# Nanobody recognition of a bacterial 2Fe-2S ferredoxin-type protein

The target was a bacterial 2Fe-2S ferredoxin-type domain-containing protein.

Target sequence: MLILKQFNLENIKITFKVDGIETSVVGEKDKTVLDSAIDNDIDAPYSCRGGACATCIGKIKNGKVELEQNYILTDSELEDGLILTCQAYPKSENIYIDIDDV

Starting nanobody, numbered sequentially along the chain: QLQLVESGGGLVQPGGSLRLSCEASGFIYDRYIDYWYRQAPGKQRELVAFITSSGITRYADSVKGRFTISRDNAKNTVYLQMNSLRPEDTAIYYCAKLQILGNVLENRWGKGTPVTVSS

Predicted complex (target, then binder):
């Protein structure tokens, strides 16, 4: 009987496009994409950090994320690839977030 | 993880036809949108067409009536039938899929298939 192997997401690279500049940082599975941006001096916008305002919106252009909470984005906005960066946790090794295209 | 592979690109004369394919592999969710984009050298990438998991289609005005997007769910493959091709259709064509399962979002792109429409 095979024991289910825990998915090990250790090589996370997050690329942010802000003001036309692409910057890549090392992400962490238990850290939001916004916190990864802030911790690496990327000027990503935020206000409440609680998922209740639209200030931290970005667009996922590549990769996989899971939102902890979403009280603001509609189904249509999710289908456009919009995410709340303050609620988004990495679920793939390569992630591209466009802050300009929101 | 979701992977997309395009095929079917090539060289064709004006007025000709090509059919592009985009085969998806990995875990495919029930809620998604499949896209075809294109990018000519020195230009921004532009949307050509999309088809949703429920079957709704949309087309850019520049291709309406000439291109048709379709999907074969048994093969997890999306097609772009391109008829009446013009030199301005020359570009690298990319497929993309945005899929959503609950609060999980995943967006993936293929690597592109070049299309050249030239005499």
């Amino acid at each position: 009987m095979l024991i289910l192997k825990q998915f090990n997401l250790e090589n996370i690279k997050i690329t942010f496009k802000v003001d036309g500049i692409e910057t890549s940082v090392v992400g962490e599975k238990d850290k939001t994409v916004l916190d990864s941006a802030i911790d690496n001096d990327i000027d990503a916008p935020y206000s409440c950090r609680g998922g209740a305002c639209a200030t931290c919106i970005g667009k996922i252009k590549n990769g996989k994320v899971e939102l902890e909470q979403n009280y603001i984005l509609t189904d249509s906005e999710l289908e456009d690839g919009l995410i709340l960066t303050c609620q988004a946790y990495p679920k793939s090794e390569n992630i591209y977030i466009d802050i300009d295209d929101v | 993880q979701l992977q997309l592979v395009e095929s079917g690109g090539g060289l064709v004369q004006p007025g000709g036809s090509l059919r592009l394919s985009c085969e998806a592999s990995g875990f495919i969710y029930d809620r998604y949108i499949d896209y075809w984009y294109r990018q000519a050298p020195g230009k921004q990438r532009e949307l050509v067409a999309f088809i949703t998991s429920s079957g709704i289609t949309r087309y850019a005005d520049s291709v309406k009536g000439r291109f048709t997007i379709s999907r074969d769910n048994a093969k997890n493959t999306v097609y772009l039938q391109m008829n009446s091709l013009r030199p301005e259709d020359t570009a690298i064509y990319y497929c993309a899929k945005l899929q959503i399962l609950g609060n999980v979002l995943e967006n993936r792109w293929g690597k592109g298939t070049p299309v050249t429409v030239s005499s």

Every structure and effect on binding described here was predicted by computation, not measured.

## CDR1 and CDR3 around the target's acidic helix

The first mutant carried Ile33→Thr in the binder's CDR1, where isoleucine had rested against the target's Glu79. It far outperformed the starting design in silico and became the incumbent, the design on which further swaps were made. Thr33 had no steady target contact, while the binder's Leu98 gained one with Asp80 and Arg31 lost part of its hold on Asp75. A smaller side chain may have fitted better beside this acidic helix, though the contacts did not explain so large a gain.

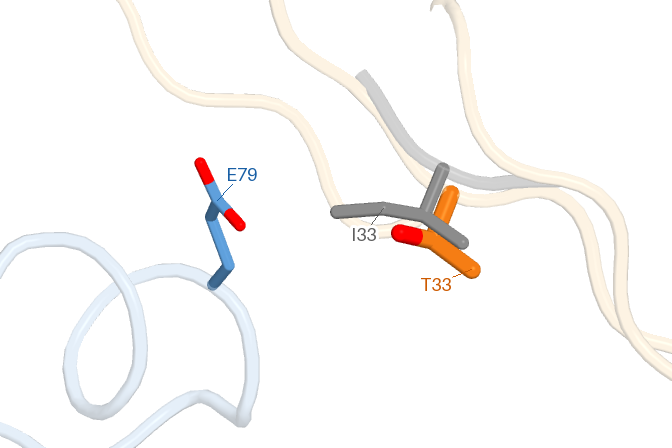
Ile33→Thr beside target Glu79, with the old side chain in gray, the new one in orange and the target in blue. These views use one predicted model apiece and draw its polar contacts as dashes; a bond that most other predictions lack is treated as absent in the text.

The next mutant combined Thr33→Val with Leu105→Pro in CDR3. Thr33 had no regular partner, but Leu105 formed a backbone hydrogen bond with the target's Val65 and nestled among Leu67, Leu78 and Ile83. This was a far poorer predicted binder and was dropped. No reliable binding arrangement emerged. Proline, which lacks a backbone amide hydrogen, was the likelier cause, although its effect was not isolated.

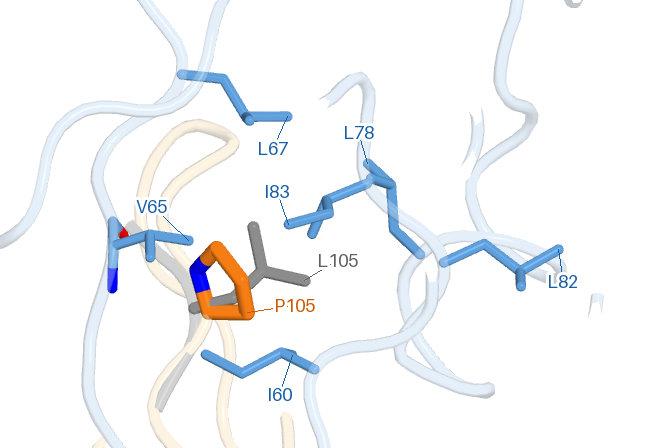
Leu105→Pro, overlaid on the earlier design's pose, near target Val65, Leu67, Leu78 and Ile83.

Leu98→Lys changed a CDR3 residue that lay against the target's Glu79, Asp80 and Gly81. The mutant underperformed badly in silico, and leucine stayed. The complex could not be modelled with confidence. Despite the acids nearby, the site probably favored a compact hydrocarbon over a charge that would have to shed water.

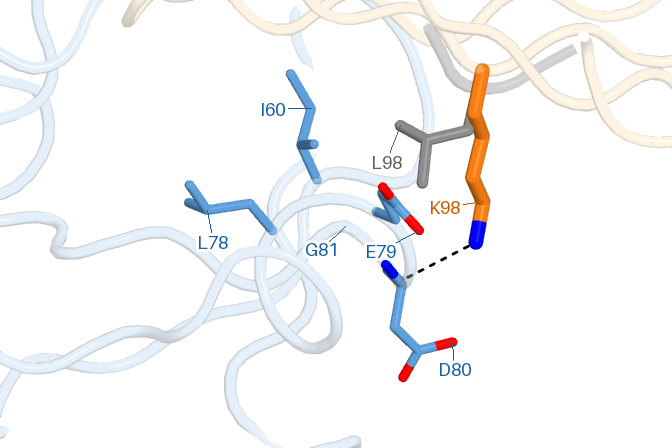
Leu98→Lys among target Ile60, Leu78, Glu79, Asp80 and Gly81.

## The target's strand edge and neighboring helix

Asn107→Tyr replaced a CDR3 residue that touched the target's Lys61 and hydrogen-bonded to the backbones of Ile60, Lys61 and Gly63. A better predicted binder resulted, and it became the incumbent. Tyr107 kept the main-chain bond to Gly63 and lay across Ile60, Lys61 and Asn62, suggesting that broad ring contact outweighed the lost polar bonds. Elsewhere in the binder, Arg31 recovered its hold on Asp75, Leu105 added side-chain contact with Val65, and Leu98 left Asp80 and Gly81.

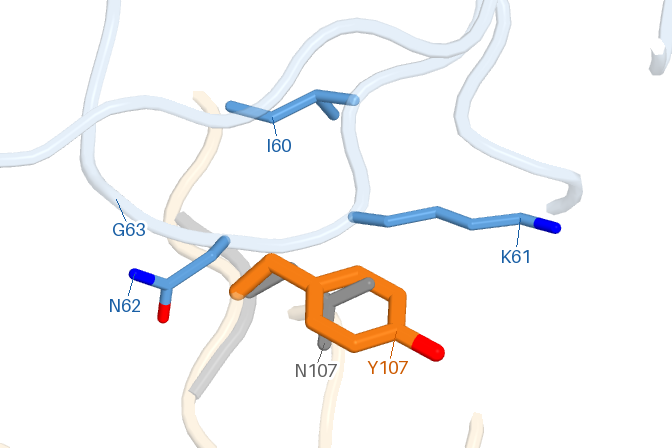
Asn107→Tyr alongside target Ile60, Lys61, Asn62 and Gly63.

In CDR1, Arg31→Tyr removed a side chain that formed salt bridges with the target's Asp75 and Glu79, and also leaned on Asp75 and bonded to its backbone. The incumbent far outperformed this mutant in silico. Tyr31 merely rested on Glu79. At this stage, the binder apparently depended on a positive charge facing the acidic helix.

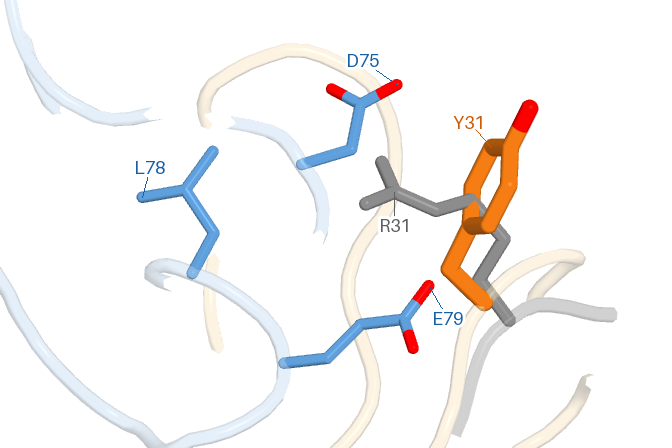
Arg31→Tyr facing target Asp75, Leu78 and Glu79.

Leu105→Trp enlarged the binder residue that paired with the backbone of the target's Val65 and sat among Val65, Leu67 and Ile83. The swap gave a much poorer predicted binder and was not kept. Trp105 preserved the backbone pairing, contacted Leu67, Leu78 and Ile83, and added a hydrogen bond to Leu78's backbone, while the binder's Arg31 eased away from Asp75. The indole may have been too bulky for this hydrophobic patch, but the contacts showed no clear defect.

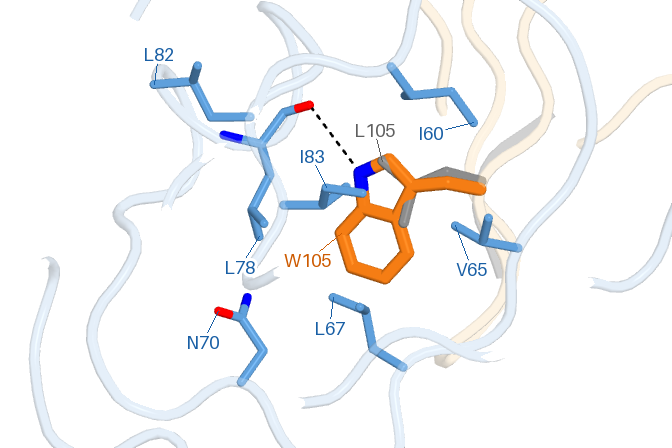
Leu105→Trp amid target Val65, Leu67, Leu78 and Ile83.

Tyr29→Phe and Arg31→Tyr were then made together in CDR1. Tyr29 only grazed the target's Lys64, whereas Arg31 bridged Asp75 and Glu79. In silico, the pair underperformed the incumbent by a wide margin. Phe29 found no lasting partner, Tyr31 lay against both acids, and the binder's Ser53 gained a hydrogen bond to Glu79. Because Tyr31 alone had already been costly, the effect of Phe29 could not be judged.

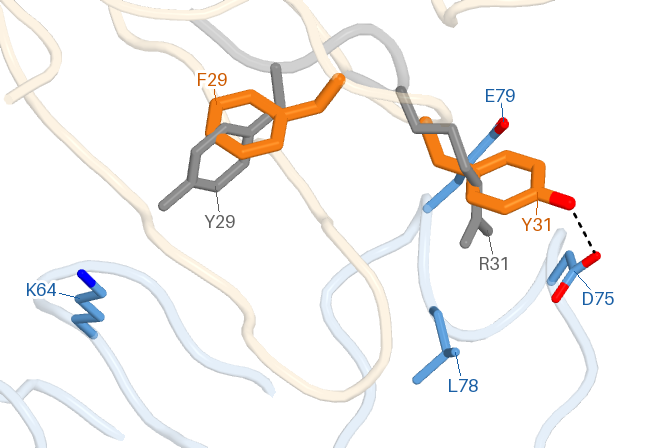
Arg31→Tyr and Tyr29→Phe with target Lys64, Asp75, Leu78 and Glu79.

Another mutant joined Tyr35→Val in CDR1 to Glu106→Asp in CDR3. Tyr35 brushed the target's Glu79 and Asp80, and Glu106 lay against Lys64. It was a poorer predicted binder, so neither swap was retained. Val35 made no persistent contact, while Asp106 still met Lys64. Both side chains had become shorter, and the loss of reach at either could have mattered.

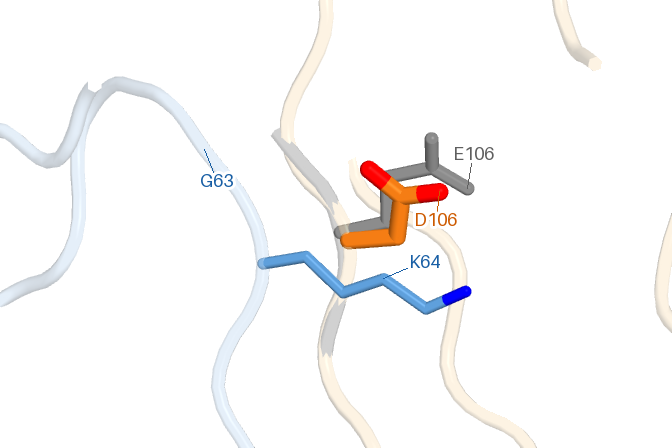
Glu106→Asp next to target Gly63 and Lys64.

## The two flanks of CDR3

Leu98→Phe put an aromatic ring where the incumbent's leucine touched only the target's Glu79. This mutant greatly underperformed in silico and was set aside. Phe98 reached Leu78, Glu79 and Gly81, but other binder residues gave ground: Arg31 no longer leaned on Asp75, Tyr107 left Ile60, and Thr33 lost a hydrogen bond it had by then formed to Glu79's backbone. The ring seemed to win its contacts at its neighbors' expense.

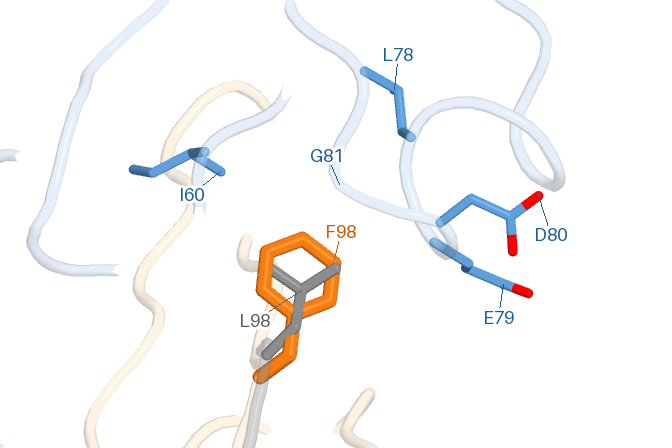
Leu98→Phe near target Ile60, Leu78, Glu79, Asp80 and Gly81.

Leu98→Trp placed a larger ring at the same contact with Glu79. It too was a far poorer predicted binder than the incumbent. Trp98 pressed against the target's Leu78 and Glu79 and bonded to Leu78's backbone. Meanwhile, the binder's Arg31 and Thr33 lost their hydrogen bonds to the helix backbone and Ile100 lost touch with Glu79, again suggesting crowding.

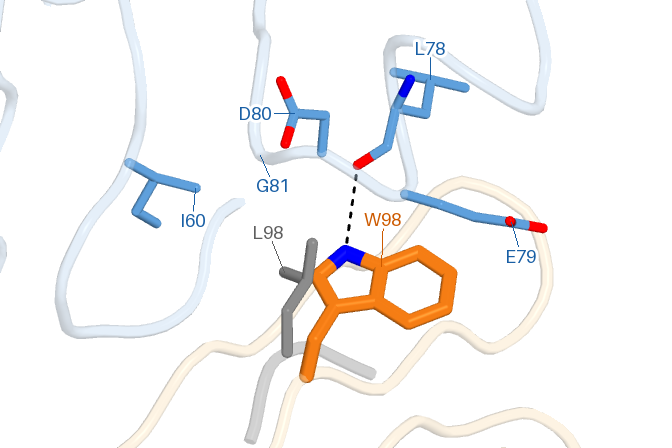
Leu98→Trp with target Ile60, Leu78, Glu79, Asp80 and Gly81.

On the loop's other flank, Tyr107→Arg exchanged the ring covering the target's Ile60, Lys61 and Asn62 for a flexible cation. The mutant underperformed heavily in silico, leaving the incumbent in place. Arg107 kept the Gly63 bond and Lys61 contact and hydrogen-bonded to the backbones of Ile60 and Asp80, but no longer lay across Ile60 and Asn62. As with asparagine, polar bonds appeared a weak substitute for a ring, and like charge on Lys61 may have added a penalty.

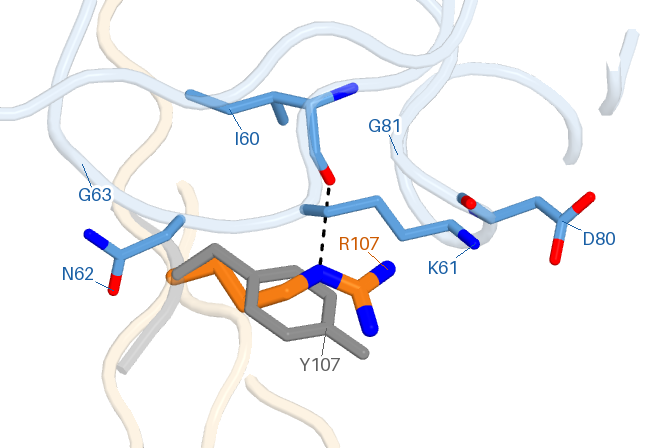
Tyr107→Arg beside target Ile60, Lys61, Asn62, Gly63 and Asp80.

Glu106→Lys and Arg108→Lys altered the binder residues on either side of Tyr107. Glu106 rested on the target's Lys64, while Arg108 skimmed Asn62, Gly63, Lys64 and Ser92. The result, a much poorer predicted binder, was discarded. It had no dependable placement on the target. Repulsion between Lys106 and the target's Lys64 was a plausible cause, but the swaps were not tested separately.

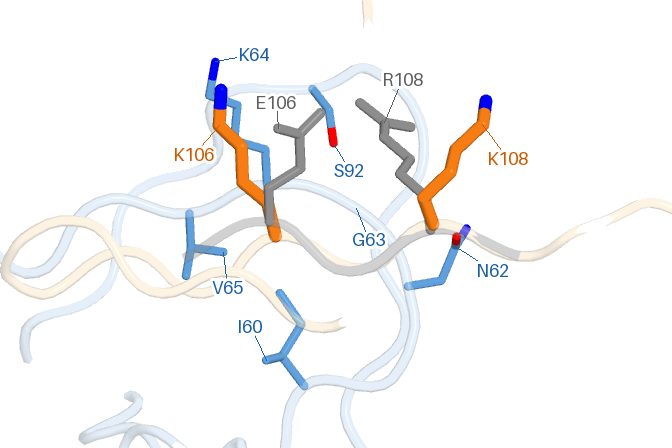
Glu106→Lys and Arg108→Lys, overlaid on the earlier design's pose, near target Asn62, Gly63, Lys64 and Ser92.

## The surroundings of target Glu79 and the strand edge

Tyr35→Arg was paired with Tyr107→Phe. Tyr35 made only glancing contact with the target's Glu79 and Asp80, and Tyr107 covered Ile60, Lys61 and Asn62. This mutant outperformed the incumbent in silico and replaced it. Arg35 hydrogen-bonded to Glu79's backbone, which Thr33 ceased to do, and the binder's Arg31, Thr33 and Ser53 made new contacts with that glutamate. Phe107 kept all of tyrosine's contacts. Added positive charge near the acidic helix could explain the gain, although neither swap could be credited alone.

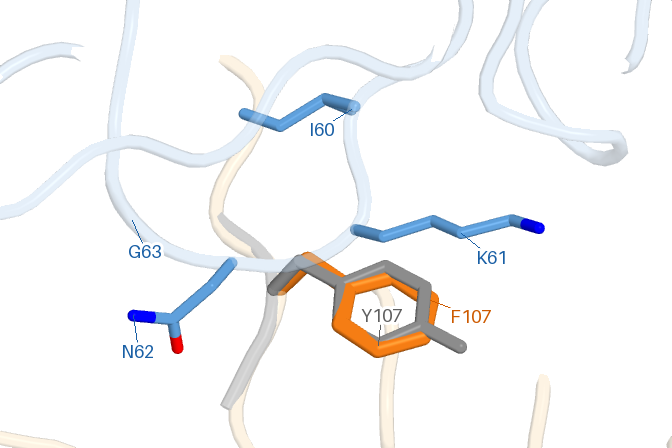
Tyr107→Phe against target Ile60, Lys61, Asn62 and Gly63.

On this background, Arg31→Thr shortened the binder residue that lay against the target's Asp75 and Glu79 and formed salt bridges with both. Predicted binding was about unchanged, and the incumbent stayed. Thr31 scarcely reached Glu79, so the salt bridges now seemed dispensable. Arg35 may have supplied the charge that the earlier Tyr31 mutants lacked, though replacement and background both differed.

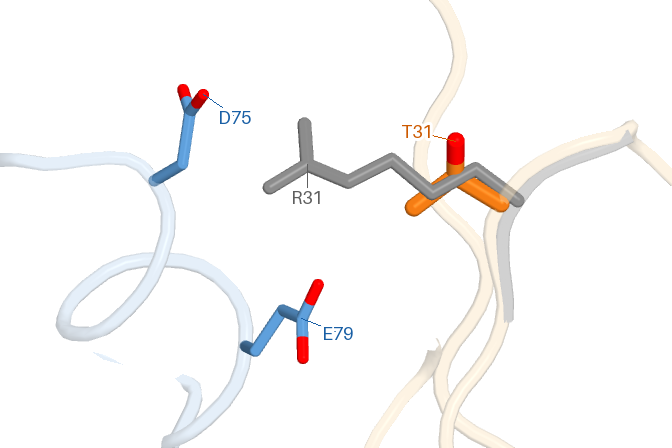
Arg31→Thr opposite target Asp75 and Glu79.

Leu98→Trp was tried again in the new incumbent, where leucine still touched the target's Glu79. Once more it made a far poorer predicted binder and was rejected. Trp98 spread over Leu78, Glu79 and Gly81, while the binder's Arg31, Thr33 and Ser53 each lost an interaction with the helix. The repeat supported the inference that this position had little room to spare.

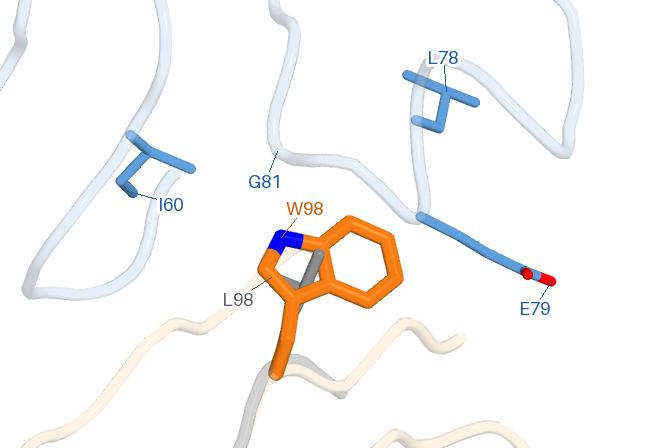
Leu98→Trp beside target Ile60, Leu78, Glu79 and Gly81.

Thr33→Val, now alone, exchanged a hydroxyl for a methyl group where the binder met the target's Glu79. The mutant roughly matched the incumbent in silico and was not adopted. Val33 kept the contact, although the binder's Ser53 lost its hydrogen bonds to Glu79. Threonine's earlier advantage over isoleucine therefore probably owed more to size than to polarity.

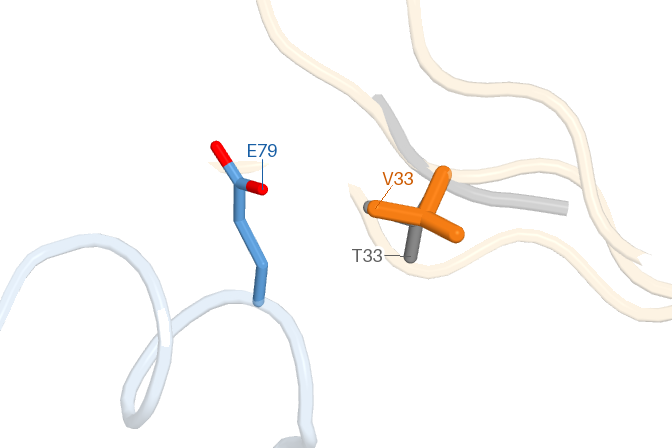
Thr33→Val next to target Glu79.

Thr52→Ala in CDR2 came with Glu106→His in CDR3. Thr52 lay at the fringe of the target's Glu79, and Glu106 against Lys64. The combination sharply underperformed in silico and was dropped. Ala52 had no stable contact and His106 remained on Lys64. Around Glu79, the binder's Thr33 gained a hydrogen bond while Arg31 and Ser53 each lost an interaction. Either this rearrangement or the missing negative charge beside Lys64 might have been responsible.

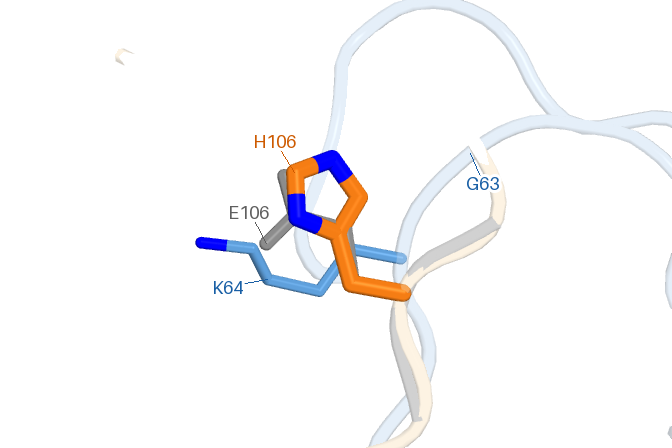
Glu106→His near target Gly63 and Lys64.

Arg31→Trp put an indole in place of the binder's salt bridges to the target's Asp75 and Glu79. It was about as good a predicted binder as the incumbent, which was retained. Trp31 lay against both acids and hydrogen-bonded to Glu79. With Arg35 present, this position appeared to accept both small and large neutral residues.

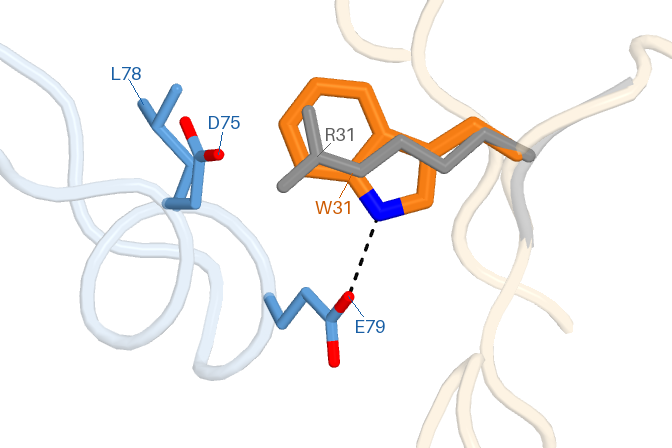
Arg31→Trp facing target Asp75, Leu78 and Glu79.

## The interface as a whole

The best design overall carried Ile33→Thr, Tyr35→Arg and Asn107→Phe. It far outperformed the starting nanobody in silico, and its interface was modelled with confidence.

Final sequence: QLQLVESGGGLVQPGGSLRLSCEASGFIYDRYTDRWYRQAPGKQRELVAFITSSGITRYADSVKGRFTISRDNAKNTVYLQMNSLRPEDTAIYYCAKLQILGNVLEFRWGKGTPVTVSS

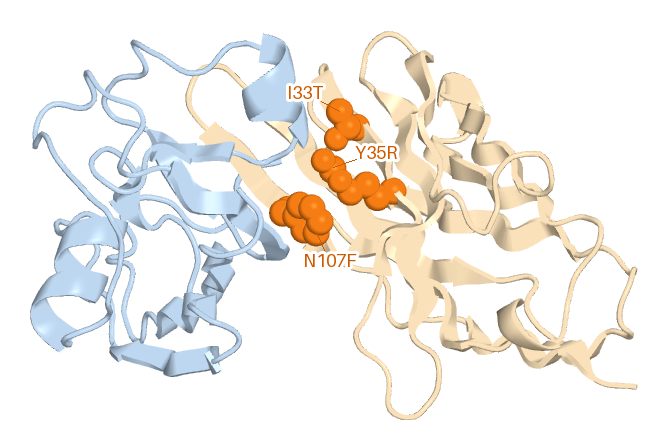
The final complex, with the target in pale blue, the binder in pale orange and the side chains that differ from the start as orange spheres.

The predictions favored a binder whose CDR3 ran along the target's strand edge, with backbone bonds from positions 103, 105 and 107 to Leu67, Val65 and Gly63. They preferred leucine at 105, against the target's Leu67, Leu78 and Ile83, and leucine at 98, beside Glu79. Position 107 did best with an aromatic ring over Ile60, Lys61 and Asn62. Glutamate at 106, next to the target's Lys64, was the safest choice, though it was only ever changed alongside another residue.

Facing the acidic helix, the predictions favored a small residue such as threonine or valine at binder position 33 and at least one arginine nearby, with Arg31 replaceable once Arg35 and Phe107 were in place. They disfavored aromatic rings or lysine at 98, tryptophan and probably proline at 105, and arginine at 107, even where the new side chain made additional contacts of its own.